# Replacements in a minibinder against a Chloroflexota response regulator

The target is a DNA-binding response regulator from Chloroflexota, possibly a single domain of it: MSDANIHPKILVIDDDPAQCDMIAETLSAEGYRVRKANSGAEGLELFKADPPDMVVVDFAMPAMNGIEFVTAMRAIETRRTLVLMVAGYAQGFLAALDVSGGVDSYLIKPILKHDLLARVADLFAGRF

The starting design is an 81-residue minibinder: SNYFSHQEVLDALVAIARKHPLTERDKVRLAQMVERLARRLERKYGPDSTDITREDREEVLEEFRRYLAEVLRESRRRAAQ

A model of the two together, with the target as the first chain:
Amino acid sequence: MSDANIHPKILVIDDDPAQCDMIAETLSAEGYRVRKANSGAEGLELFKADPPDMVVVDFAMPAMNGIEFVTAMRAIETRRTLVLMVAGYAQGFLAALDVSGGVDSYLIKPILKHDLLARVADLFAGRF
Amino acid sequence: SNYFSHQEVLDALVAIARKHPLTERDKVRLAQMVERLARRLERKYGPDSTDITREDREEVLEEFRRYLAEVLRESRRRAAQ
């Protein structure tokens, strides 16, 4: 059992700093070890430096969207990283149907804290 | 439960779609329908609702199933050309 199962590490990637902060604060309050990135490129750098157990990534980001980030991340990961994508209805639907794309679960904006916490817990428990 | 959130409605739509093999074209067409159904629910309940009734959820799911059946039939017809 790795230390990750006691204090799971989560990387939050969202170009909106206020939403990124809200997600990170919500998860930190539950005991998760959280780092933040405000772009896909920054997210990849942090991922390489200290691979997390889970990524929470927004779809709608400039330059590198959430799907492009996940594609790049999957190409460099050394073990399976859980991915929770934040998106609208249509984008969440599409992400959920791409089983080979590597998104494990999705949340619809606007994010409700209860839904975020429940979804993260279910993913770590292997419940989807 | 008699009441549902937007997340729970989307989860149910995804579950229905996952039962079928879908082309990328089919997925885009279904996502467009999902957007229309979502806008209808958002107009009635607002974007943050957790109080979508069972009746409204069932109506949305049934409409989605009917559209899915049509998409699959058209997809099968195109593959046969």

The site on the target comprises helical residues Tyr89, Ala90, Phe93, Leu94, Ala96 and Leu97, a strand from Tyr106 to Ile108, loop residues Pro110 and Leu112, and a further helical patch of His114, Asp115 and Arg119. The binder faces it mainly with helices 1 and 2. All structures and effects described here are computed, not measured. Each mutant is made from, and compared with, the best design so far, called the template.

1. Leu10Glu is predicted to bind far more weakly. The original leucine on helix 1 nestles among target Tyr89, Phe93, Tyr106 and Ile108. The mutant has no reliable modelled placement, probably because a charged carboxylate is costly to bury among these rings and hydrocarbon side chains.

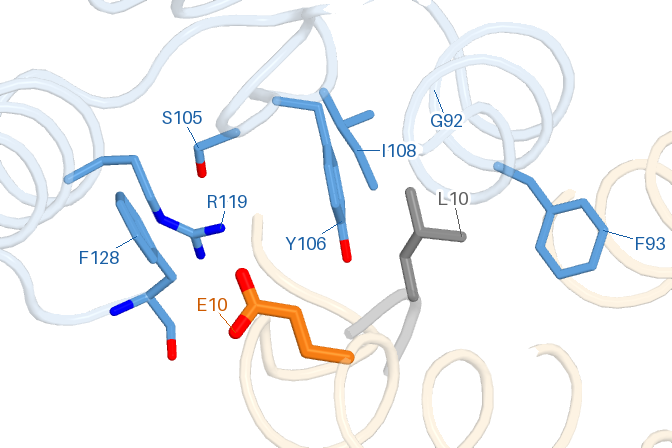
Leu10Glu overlaid on the template's pose near target Phe93, Tyr106 and Ile108, with the old side chain gray, the new one orange and target residues blue. Here and below, any dashes link polar atoms that lie close in one sampled model; the description keeps to bonds found in a majority of the models.

2. Asp48Gly is predicted to bind more tightly and becomes the template. Both aspartate and glycine at this loop position only graze target Pro110 and Leu112, so contacts do not explain the gain. Glycine may relax the loop or remove an unwelcome charge beside nonpolar residues.

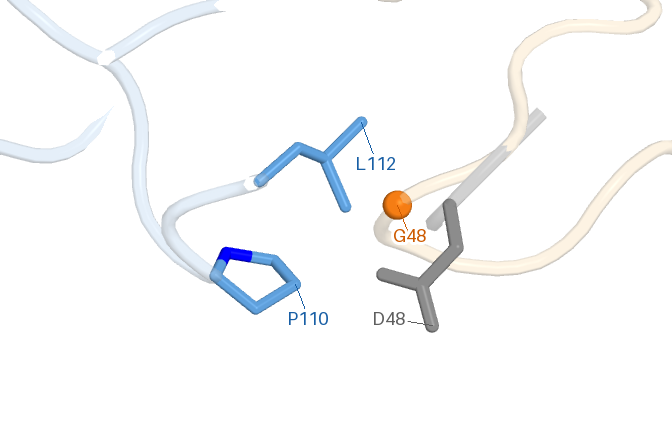
Asp48Gly beside target Pro110 and Leu112.

3. His6Gln/Ala38Met tightens predicted binding, and both replacements are carried forward. On helix 1, glutamine retains a hydrogen bond to target Tyr89 but gives up histidine's packing and backbone hydrogen bond there. On helix 2, methionine offers that ring a longer nonpolar surface than alanine. Binder Leu10 and Val34 lose touch with the tyrosine, while Glu35 meets it and hydrogen-bonds to the backbone of target Ala90, which binder Ala31 now also reaches. Neither replacement can be credited alone.

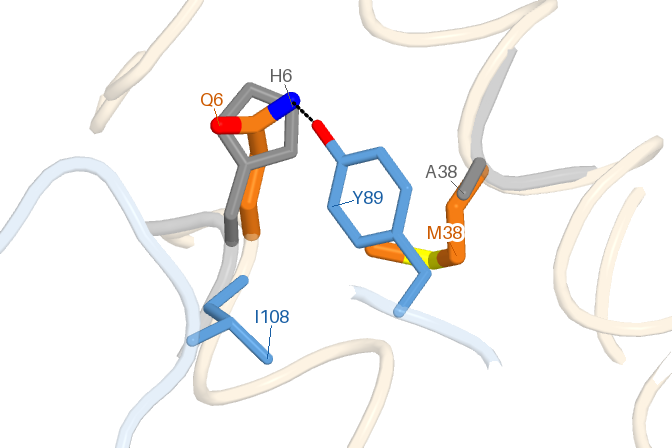
His6Gln/Ala38Met with target Tyr89 and Ile108.

4. With Lys27Val, the binder is predicted to bind far more weakly. The lysine on helix 2 lies against target Leu97, whereas the mutant cannot be placed with confidence. Short, branched valine may lack the necessary reach, and it also favors helices less.

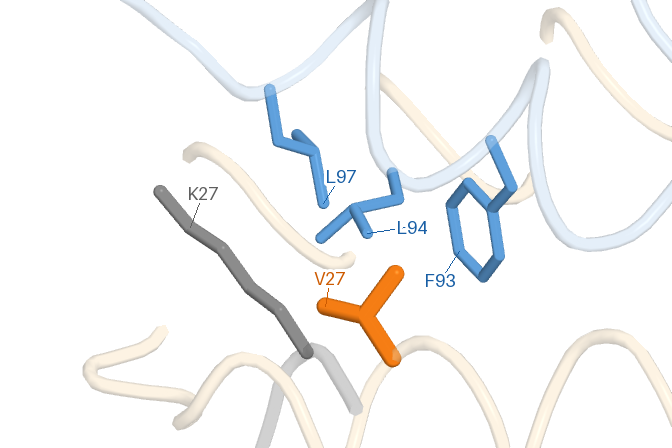
Lys27Val with target Phe93, Leu94 and Leu97.

5. Asp11Glu is predicted to bind more weakly. Aspartate on helix 1 hydrogen-bonds to target Tyr106, including a backbone bond, and forms a salt bridge with target Arg119. Glutamate keeps only the salt bridge, while binder Gln7 leaves the arginine and bonds to the tyrosine's backbone. The extra methylene apparently spoils the geometry despite preserving the charge.

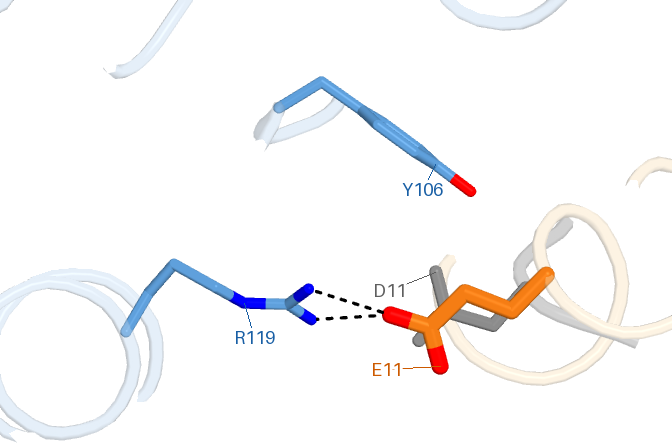
Asp11Glu with target Tyr106 and Arg119.

6. Arg66Glu leaves predicted binding essentially unchanged and is not adopted. Neither side chain at this helix 3 position makes lasting contact with the target, which likely explains why reversing the charge matters so little.

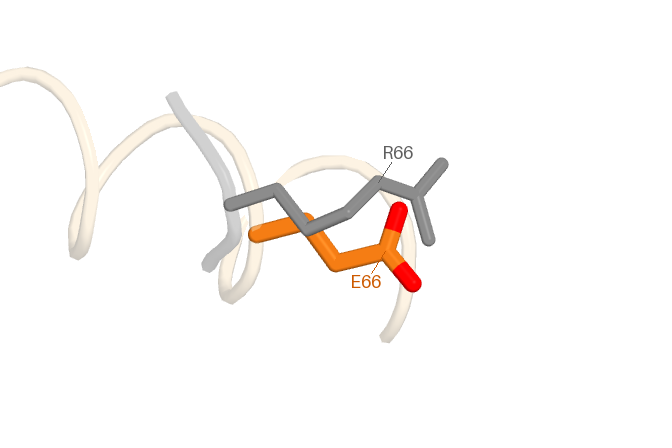
Arg66Glu, with no target residue close enough to show.

7. Gly48Leu is predicted to bind far more weakly. Leucine presses against target Pro110 and Leu112, which glycine only brushes, so added nonpolar contact is no guarantee of improvement. Since glycine also outperforms aspartate, the loop probably needs its small size or backbone freedom.

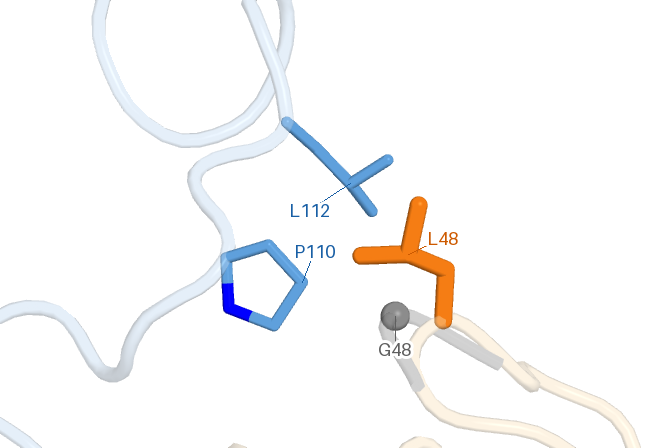
Gly48Leu beside target Pro110 and Leu112.

8. For Gln6Leu, predicted binding is about the same, and glutamine stays. Leucine cannot form the hydrogen bond to target Tyr89 and only skims that residue and target Ile108, from which binder Leu10 also withdraws. The hydrogen bond therefore seems dispensable.

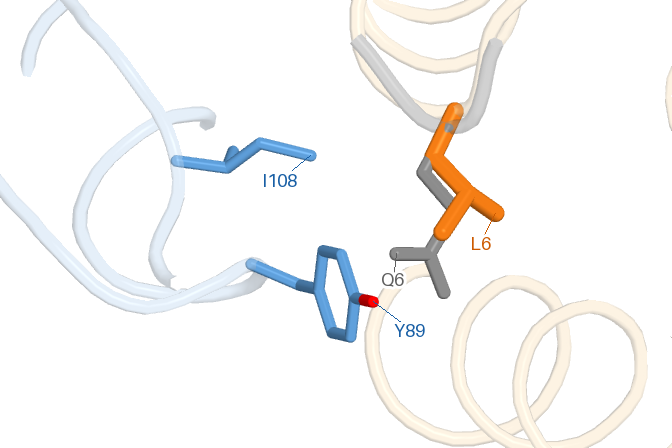
Gln6Leu with target Tyr89 and Ile108.

9. Val28Arg is predicted to bind more tightly and becomes the template. Like valine, arginine at this helix 2 position has only marginal contact with target Leu94. Binder Lys27 gains a hydrogen bond to the backbone of target Leu97, while binder Leu10 loses target Ile108. The benefit may be indirect, since arginine suits an exposed helical position better than valine.

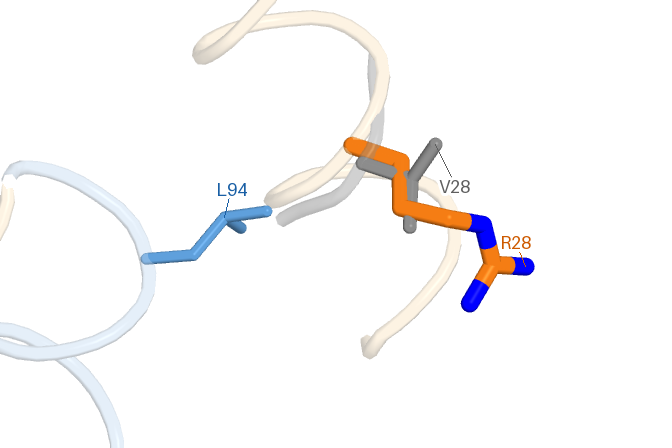
Val28Arg near target Leu94.

10. Val14Met/Glu42Trp is predicted to bind far more weakly. Valine on helix 1 fits among target Phe93, Ala96 and Tyr106; methionine trades the phenylalanine for target Leu97. Binder Ala17 and Lys27 respectively lose their packing and hydrogen bond with that leucine, and binder Gln7 and Leu10 rearrange along the target strand. On helix 2, tryptophan scarcely reaches target Tyr89, much like glutamate. Crowding by methionine is plausible, but the two replacements are not separated.

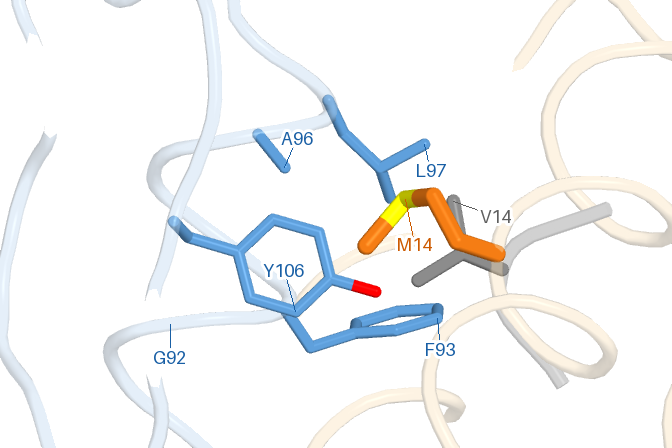
Val14Met with target Phe93, Ala96, Leu97 and Tyr106.

11. Leu10Ile makes no appreciable difference to predicted binding, so leucine remains. Isoleucine keeps target Tyr106 and exchanges target Phe93 for Tyr89 and Ile108. The pocket seems to accept either shape of a similarly sized hydrophobic side chain.

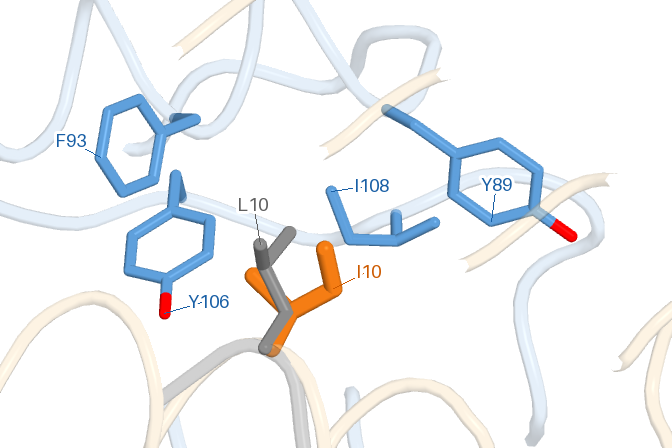
Leu10Ile among target Tyr89, Phe93, Tyr106 and Ile108.

12. Asp11Gly is predicted to bind far more weakly. The hydrogen bonds to target Tyr106 and the salt bridge to target Arg119 disappear. Binder Leu10 regains target Ile108, but binder Gln6 and Lys27 lose their hydrogen bonds and Glu35 its packing against target Ala90. The aspartate likely helps position the whole interface, and glycine may also loosen the helix.

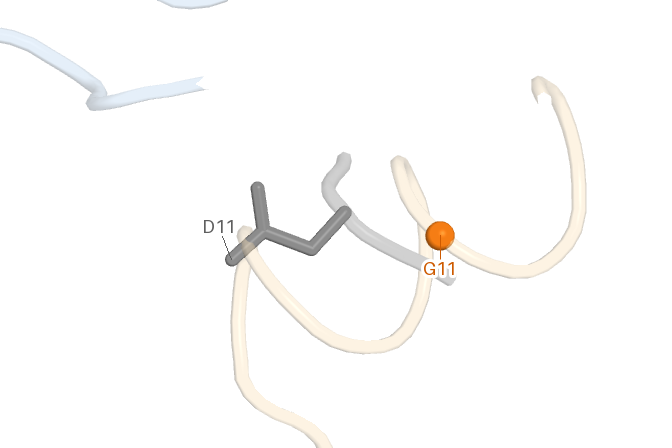
Asp11Gly, with the template overlaid on the mutant's pose and no target residue close enough to show.

13. Leu10Ala sharply weakens predicted binding. Leucine rests against target Phe93 and Tyr106, while the alanine mutant has no dependable modelled arrangement. A methyl group probably leaves the pocket underfilled, suggesting that size matters here as well as hydrophobicity.

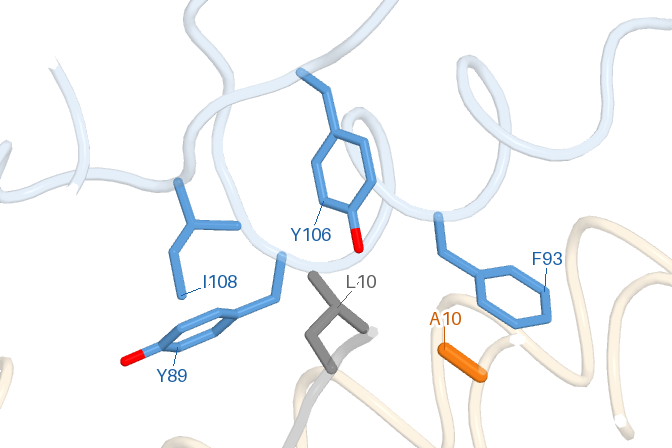
Leu10Ala overlaid on the template's pose, with target Tyr89, Phe93, Tyr106 and Ile108.

14. Arg28Ala is predicted to bind about as tightly, and arginine is retained. Contact with target Leu94 stays marginal, and binder Lys27 loses its hydrogen bond to target Leu97. Neither that bond nor the arginine's charge seems essential, so the earlier gain may owe more to removing valine.

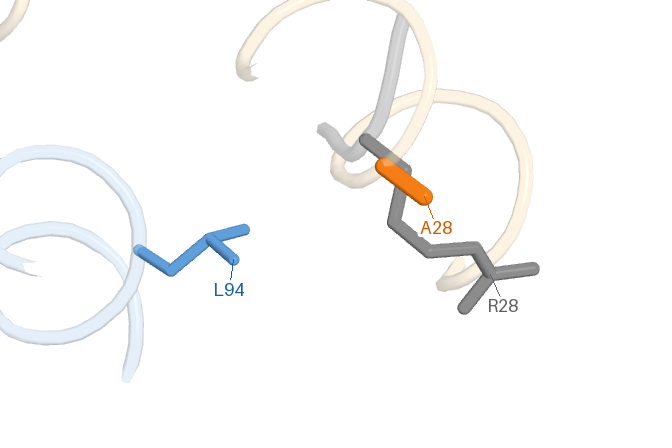
Arg28Ala near target Leu94.

15. Gln7Leu/Glu35Trp is predicted to bind far more weakly. Glutamine on helix 1 contacts target Leu107, Ile108, Asp115 and Arg119 and hydrogen-bonds to the Ile108 backbone. Glutamate on helix 2 meets target Tyr89 and Ala90, bonding to the latter's backbone. The mutant's position on the target is uncertain. Lost polar bonds or tryptophan's bulk could be responsible, and neither replacement is tested alone.

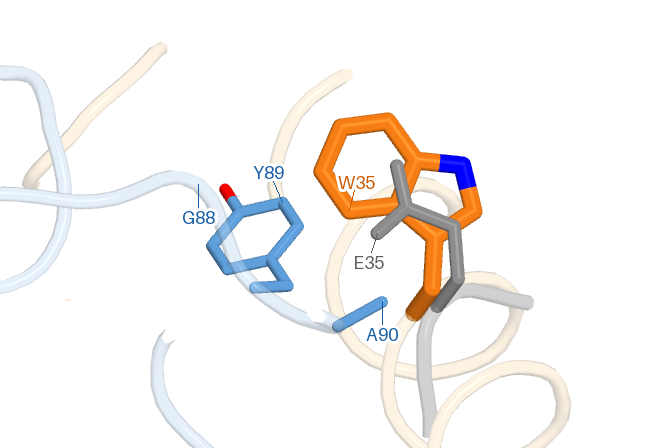
Glu35Trp overlaid on the template's pose, with target Gly88, Tyr89 and Ala90.

16. Lys27Arg/Arg28Ser leaves predicted binding much as it is, and the template stands. Arginine at binder position 27 still lies against target Leu97, though without the hydrogen bond, and serine remains at the fringe of target Leu94. Given the valine result, position 27 appears to need a long side chain, possibly also a positive charge.

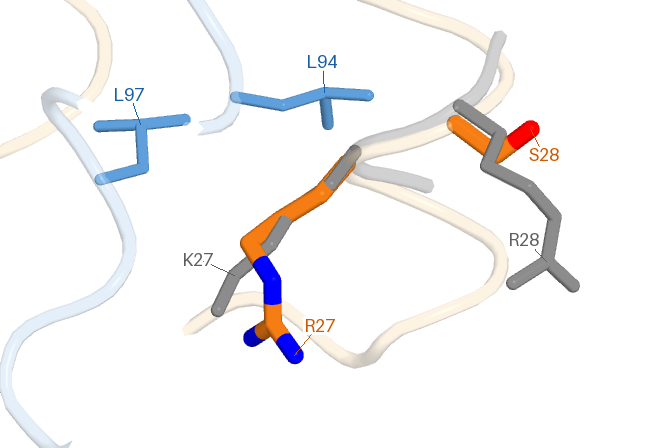
Lys27Arg/Arg28Ser with target Leu94 and Leu97.

17. Asp11Gly/Arg39Tyr is predicted to bind far more weakly. It removes the aspartate that engages target Tyr106 and Arg119, along with a helix 2 arginine that leans on target Tyr89, and yields no trustworthy complex. Asp11Gly alone already causes a large loss, so the new tyrosine's own effect is unknown.

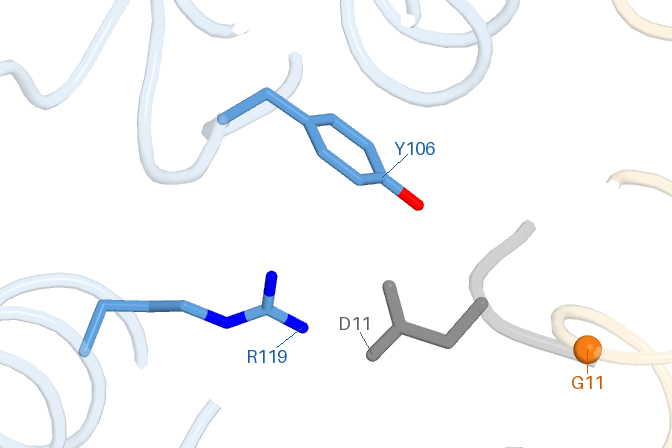
Asp11Gly overlaid on the template's pose, with target Tyr106 and Arg119.

The best design is mutant 9, carrying His6Gln/Val28Arg/Ala38Met/Asp48Gly. It has a confidently modelled interface and is predicted to bind far more tightly than the starting design: SNYFSQQEVLDALVAIARKHPLTERDKRRLAQMVERLMRRLERKYGPGSTDITREDREEVLEEFRRYLAEVLRESRRRAAQ

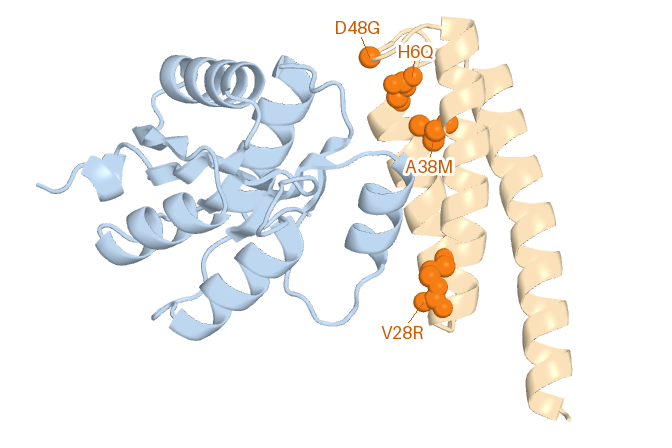
The final complex, with the target pale blue, the binder pale orange and side chains that differ from the start as orange spheres.

Against this target, the predictions favor a hydrophobic center with closely fitted polar contacts beside it. Binder position 10 needs leucine or isoleucine in the pocket by target Tyr106, avoiding both charge and a very small side chain. Position 11 favors aspartate, which engages target Tyr106 and Arg119 together; even glutamate falls short. Position 27 favors lysine or arginine alongside target Leu97, and loop position 48 favors glycine over aspartate or leucine.

Binder Gln7, Val14 and Glu35 are best retained, although the evidence comes only from paired replacements. Gln6 with Met38 suits the region around target Tyr89, with leucine also tolerated at position 6. Binder Ala17, Leu30, Val34 and Phe64 surround target Phe93 but remain untested. Position 28 accepts arginine, alanine or, alongside Arg27, serine, while valine is less favored there. Position 66 tolerates either charge.